Mutating a minibinder against a Thermocladium ACT domain-containing protein

The binder covers an exposed strand edge and the neighboring helix face of an ACT domain-containing protein from Thermocladium. Its second strand pairs with that edge, its first helix lies by one end of the pairing, and its sheet faces the target helix. Nothing here is measured: all structures and effects on binding are a model's predictions.

Target sequence: MSDIVRSLENAEKVFHRVYQLAISTGGIYVLDVALSREIGALARVLQAVSTANGEVPLLVHAYTNPGEVTGRALLIYPANKGRLGDIVNAAKNAGAIIMSANYIRAEKLSS

Starting binder, 93 residues: MKSIDLYVLVLRLDKKKGKVEVLELVKLTIEAEKEEDQKNMIKMLKGFIFIEESSDGYRVHVLVKSEKELKKLAKKYEGGDPFTVLEDLLENN

Computed backbone of the complex, before any changes:
């Protein structure tokens, strides 16, 4: 997560998006991954994770960090009945390195 | 890995009525595969204030670390002056 903050030009805007998506959906998976810069590497990871989650991503933010040979992507998915571990494993099996993985739930407290 | 809870106070700053209204109390639960990831997400979110425009003013979301603080701030801000409340929020976060 600290790598995401340092590497994103508009870290505040990304964190607003994470919060907004958690509230509006009730729950999200937030994955920060490193992946090959080869053509198709991101597409393969997205296909694997989307299939394992049963939903398309809410947000895909591809980025790079200076000095790193790999590309990076922040992936946000709605948190359905699937488990964080399953989508992490799907990303790994598709060739991604997991830099961070979080499950964020939001619920209203009774008024 | 155990879950960690954070809390969000949702306020409406109504410029027409000149009063702050407590709209919602929200619990955010953060789980991670690694404890380090969970802690980093919490650090990223800590002190976060999100302000969005609404038809009657602004909706302000204030993230706080405990339910006790959530209830304290809700009581402190309900019915308050929007300008005074906003300045207090910005100075304390």

Mutations are always in the binder, and each design is made from the parent sequence, the best one so far.

1. V8→I, L25→Y and A32→V together are computed to be strongly unfavorable. Binder positions 8 and 25 keep their contacts with target Y19 and L109. On strand 2, however, V32 only grazes target N102, and the binder's first helix loses contacts with target V30, A101 and I104, which may explain the drop.

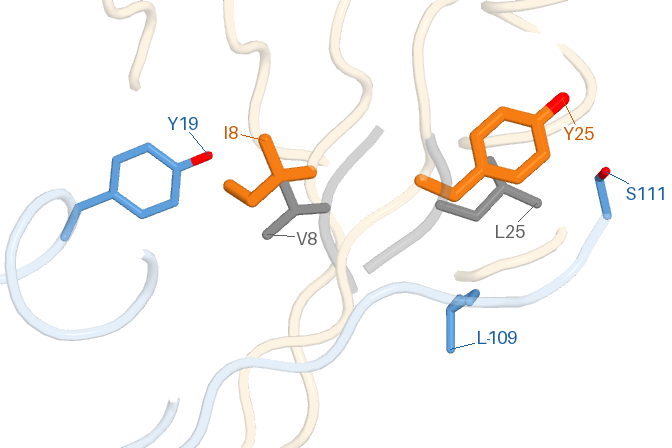
L25→Y and V8→I near target Y19, L109 and S111, with old side chains gray, new ones orange and target residues blue. Here and below, any dashes link polar atoms that lie close in one sampled model; the discussion ignores those that don't recur across predictions.

2. K27→E, E33→I and M44→S give what is expected to be a weaker binder. On strand 2, a salt bridge to target E107 becomes a meeting of like charges, while the short serine gives up methionine's packing against target M1, V5 and F15. New loop contacts from I33 to target L84 and V88 apparently cannot compensate.

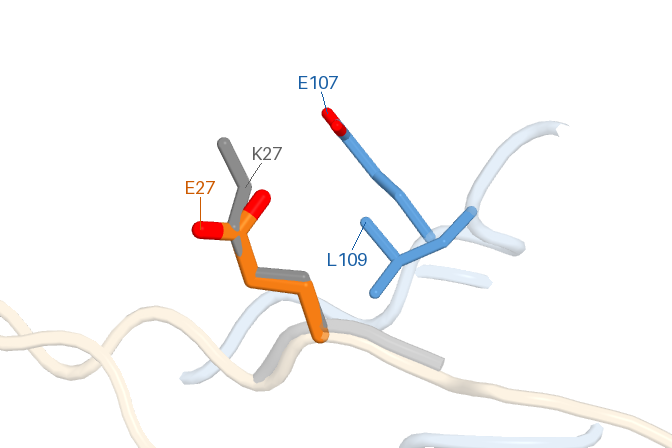
K27→E beside target E107 and L109.

3. L25→M with F50→E is computed to be about neutral. Methionine preserves the backbone hydrogen bond to target L109 and also reaches S111. On strand 3, glutamate stays against target H16 and adds a hydrogen bond to it. These additions bring no clear gain, and the parent sequence stays.

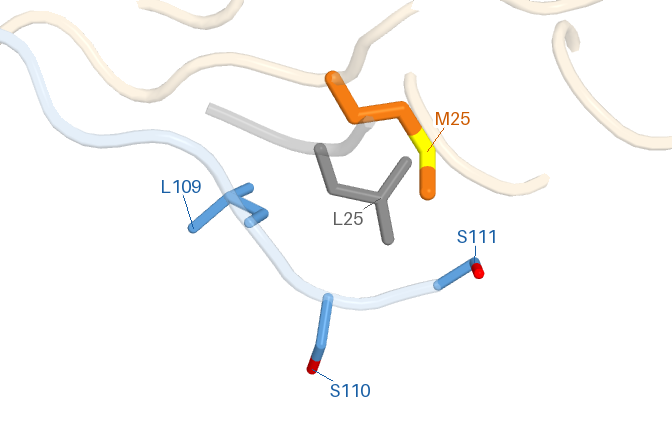
L25→M with target L109, S110 and S111.

4. With V26→Y, A32→Q and F48→D, the design is expected to bind more weakly. Tyrosine reaches target K108 and glutamine hydrogen-bonds to target N102, but the loop aspartate abandons target F15. The binder also shifts, and its D37 loses a hydrogen bond to the backbone of target A101. No single mutation can be blamed.

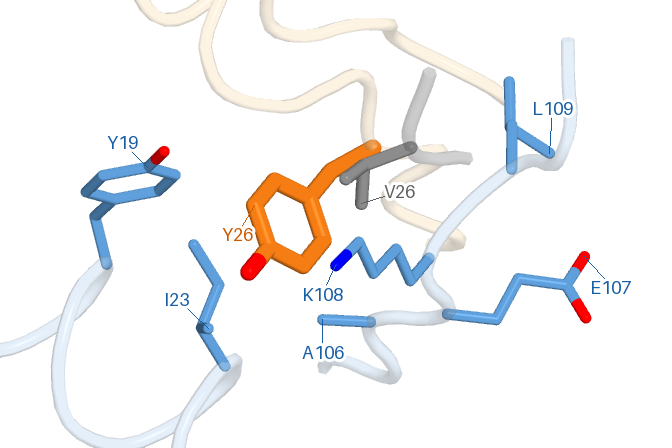
V26→Y among target Y19, I23 and K108.

5. V26→I, N40→R and M41→F leave predicted binding about unchanged. Isoleucine rests against target I23 as valine does. In helix 1, arginine makes little contact, while phenylalanine keeps target I104 and trades M1, V30 and N102 for V18. Gains and losses may simply cancel.

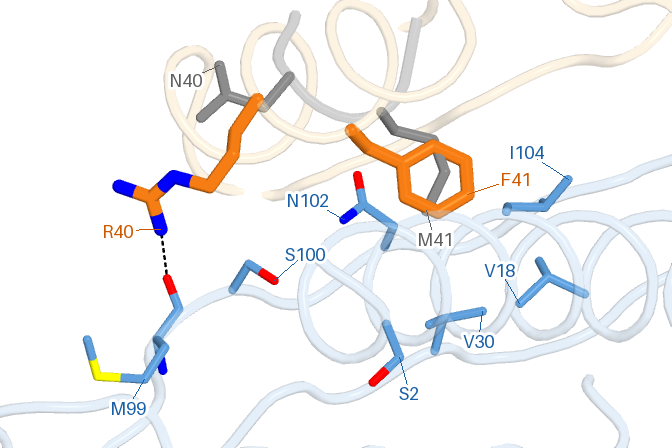
M41→F and N40→R near target V18, V30, M99 and I104.

6. The combination K27→R, L28→N and D37→W is computed to be unfavorable. Arginine retains the salt bridge to target E107, and tryptophan spreads over target I98, S100 and A101. Asparagine, though, largely loses leucine's hold on target Y19 and A106, so a polar side chain at this nonpolar spot on strand 2 is a plausible cost.

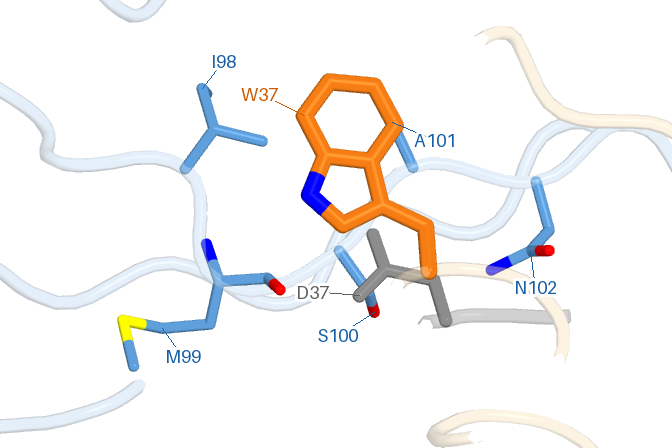
D37→W along target residues I98 to N102.

7. I49→Y and H61→Y are expected to make little difference to binding. On strand 4, Y61 keeps the contact with target Y19 and adds H16, while Y49 on strand 3 only brushes target E12. Binder F48 comes away from target F15, perhaps offsetting the added contact.

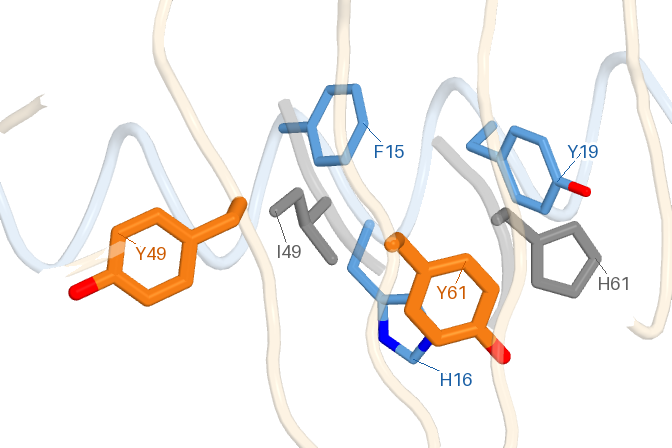
H61→Y and I49→Y with target F15, H16 and Y19.

8. I51→Y and H61→Y are computed to be favorable, and this design becomes the parent sequence. Strand 3 position 51, previously without a steady partner, now meets target H16, and Y61 spans target Y19 and I23. Binder D37 also gains a backbone hydrogen bond to target N102. Since design 7 contains Y61 without benefit, the gain may depend on Y51 or on the pair.

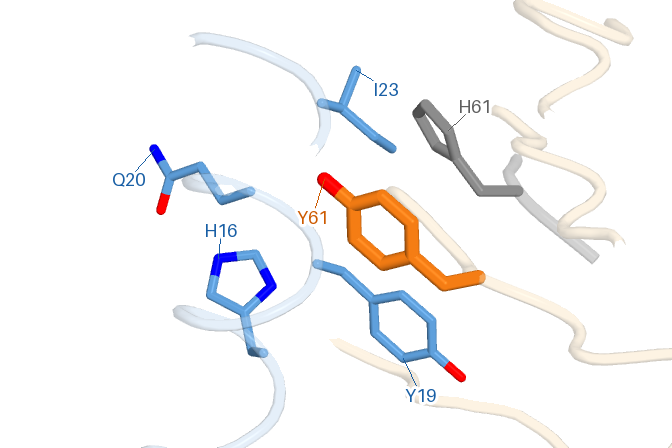
H61→Y facing target H16, Y19, Q20 and I23.

9. D37→P, Q38→H and Y61→F are expected to yield a much weaker binder. Proline has neither an amide hydrogen nor a polar side chain, and the hydrogen bonds from position 37 to target A101 and N102 disappear, a likely cost. Binder H38 remains peripheral, phenylalanine exchanges target I23 for H16, and the binder moves on the target.

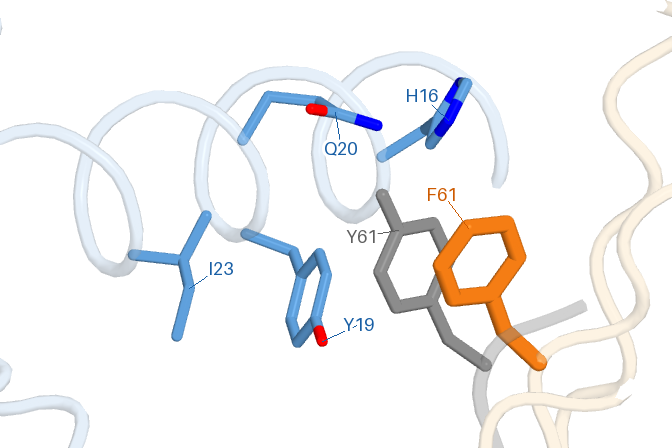
Y61→F near target H16, Y19, Q20 and I23.

10. Together, E31→N, K46→Q and Y61→T are computed to be unfavorable. Asparagine maintains strand pairing with target Y103 but, being neutral, forfeits the salt bridge to target R105. The smaller threonine reaches target Y19 but no longer I23. Either loss could matter, whereas loop position 46 has little contact to lose.

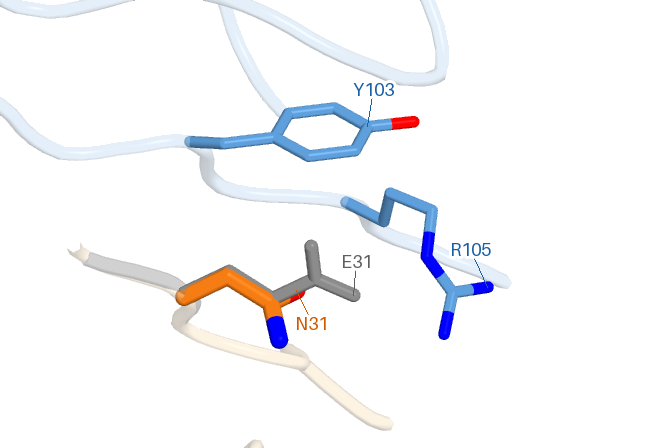
E31→N beside target Y103 and R105.

11. T29→K, M41→F and F48→N are expected to give a stronger binder, and all three pass into the parent sequence. Phenylalanine lies against target V18 and I104 instead of V30, N102 and I104. The binder shifts, bringing its V26 against target Y19 and K108 and its M44 against target V14. Lysine keeps the backbone bond to target R105 despite their like charges, and position 48 leaves target L8. The new seating may explain the gain, but F41 cannot take sole credit, since it also appears in the neutral design 5.

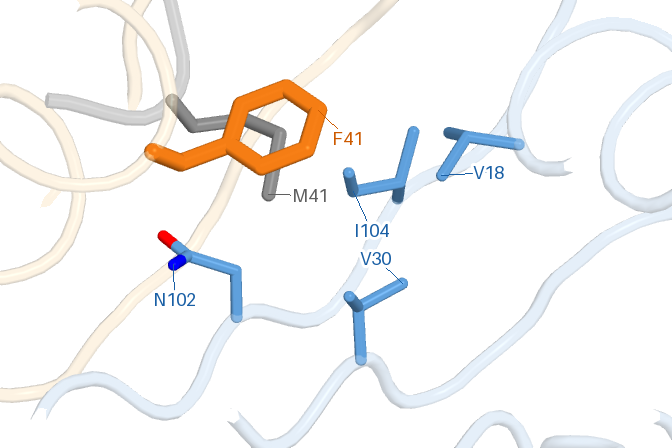
M41→F among target V18, V30, N102 and I104.

12. The set A32→F, Y61→W and L70→F is computed to be highly unfavorable. Position 32 still only skims target A101 and N102, tryptophan covers target F15, H16 and Y19 just as tyrosine now does, and F70 in helix 2 gains target L109. All three add bulk, but the contacts do not explain the result.

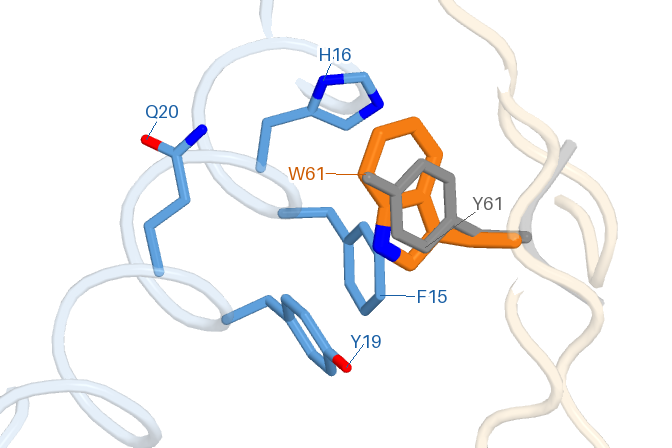
Y61→W facing target F15, H16, Y19 and Q20.

13. D37→S with N40→H is expected to bind about as well as the parent sequence. Serine reproduces aspartate's hydrogen bonds to target A101 and N102, suggesting that this helix position needs no charge. Histidine swaps a hydrogen bond to the backbone of target M99 for one to target D32.

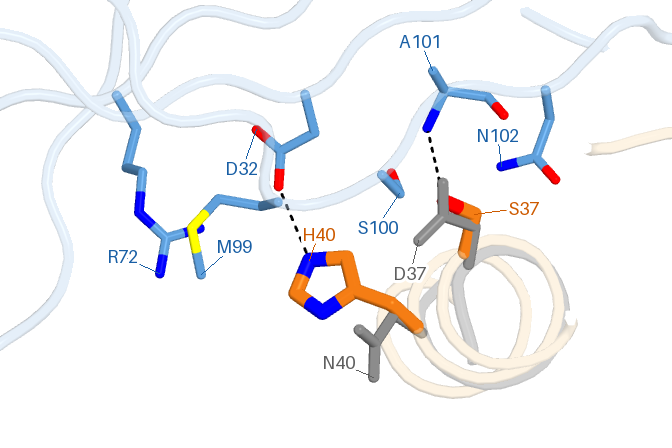
D37→S and N40→H near target D32 and M99 to N102.

14. V10→Y, V26→N and L63→V produce what is expected to be a far weaker binder. Asparagine hydrogen-bonds to target Y19 but loses I23 and K108, and binder E24 loses its salt bridge to that lysine. Contacts at binder positions 10 and 63 change little, which points tentatively to lost nonpolar packing on strand 2.

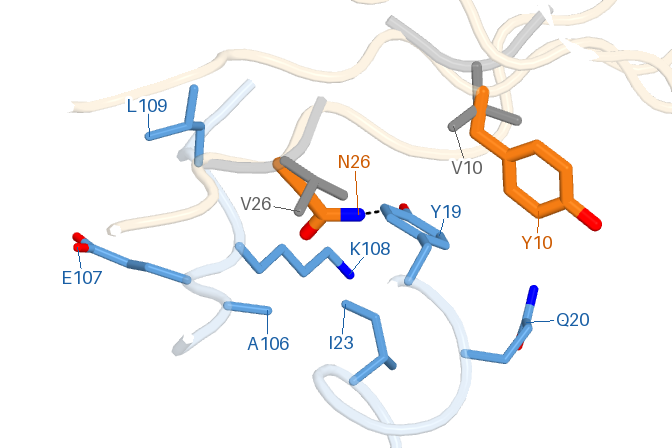
V26→N and V10→Y with target Y19, I23 and K108.

15. L45→M plus E52→Y is computed to be very unfavorable. Helix position 45 still touches target F15, and strand position 52 still touches target H16. The damage may be indirect: despite some new contacts elsewhere, binder Y51 loses its backbone hydrogen bond to target E12, and binder M44 and K46 separate from target D32 and A11, respectively.

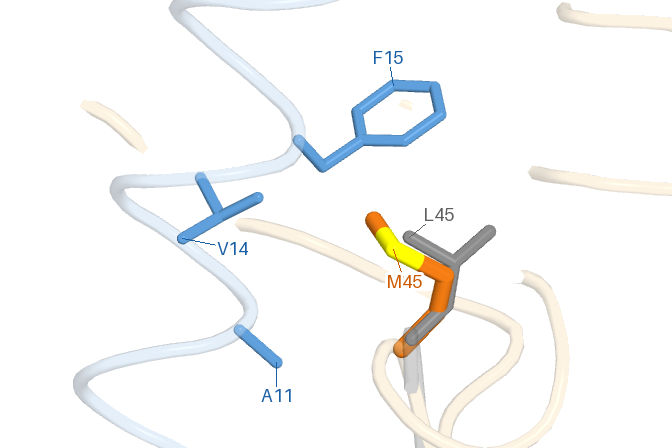
L45→M beside target A11, V14 and F15.

16. With E24→M and E52→G, a weaker binder is expected. On strand 2, methionine lies along target K108 but cannot replace the salt bridge. Glycine, lacking a side chain, loses most of the contact with target H16. Both losses plausibly contribute.

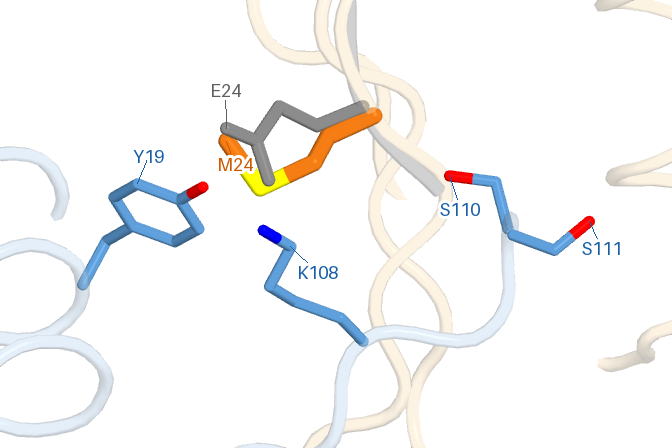
E24→M near target Y19, K108, S110 and S111.

17. E31→D and D37→E are computed to be roughly neutral. The shorter acid still bridges to target R105, and the longer one keeps the hydrogen bonds to target A101 and N102. Both positions seem to tolerate a change in length when their interactions survive.

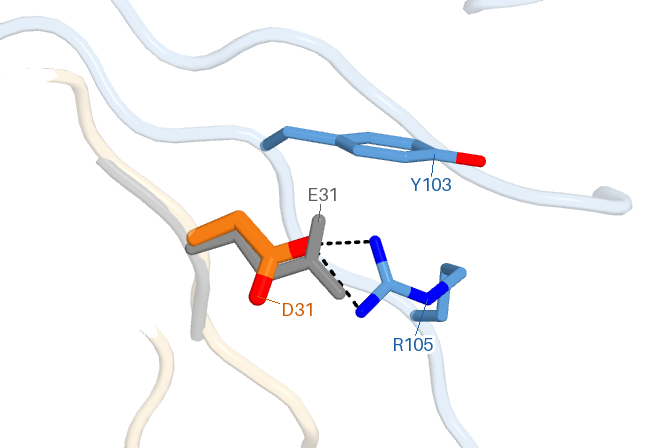
E31→D with target Y103 and R105.

Design 11 is the best overall and is expected to be a far stronger binder than the start, with a confidently predicted interface. It carries T29→K, M41→F, F48→N, I51→Y and H61→Y.

Final sequence: MKSIDLYVLVLRLDKKKGKVEVLELVKLKIEAEKEEDQKNFIKMLKGNIFYEESSDGYRVYVLVKSEKELKKLAKKYEGGDPFTVLEDLLENN

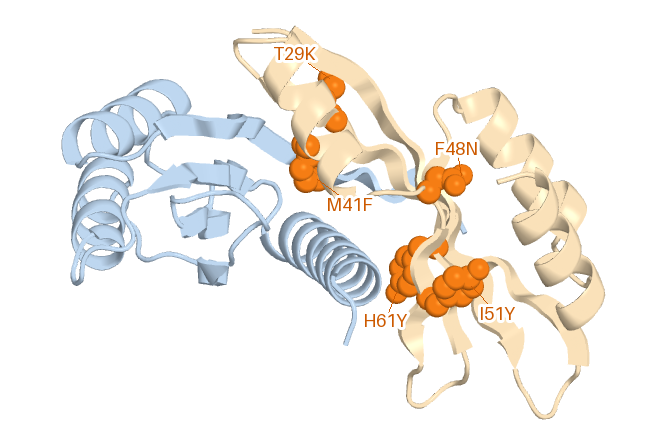
The final complex, with the target pale blue, the binder pale orange and side chains that differ from the start as orange spheres.

The predictions favor a binder strand paired with target Y103, R105, E107 and L109. Because mutations come in groups, side-chain preferences are inferences. Along that strand, they favor acids at 24 and 31 opposite target K108 and R105, valine or isoleucine at 26, and leucine at 28. In the binder's first helix, aspartate, serine or glutamate at 37 supplies hydrogen bonds to target A101 and N102, while nonpolar residues at 41, 44 and 45 cover target V14, F15, V18 and I104. Facing the target helix, the favored arrangement is tyrosine at both 51 and 61, with glutamate kept at 52.

The changes to avoid, judging by the designs predicted to bind more weakly, are uncharged residues at binder positions 24 and 31, an acid at 27, asparagine at 26 or 28, proline or tryptophan at 37, and enlarging the alanine at 32. Added contacts alone do not reliably help, so the predictions favor improving the packing while keeping the strand pairing and its flanking polar bonds intact.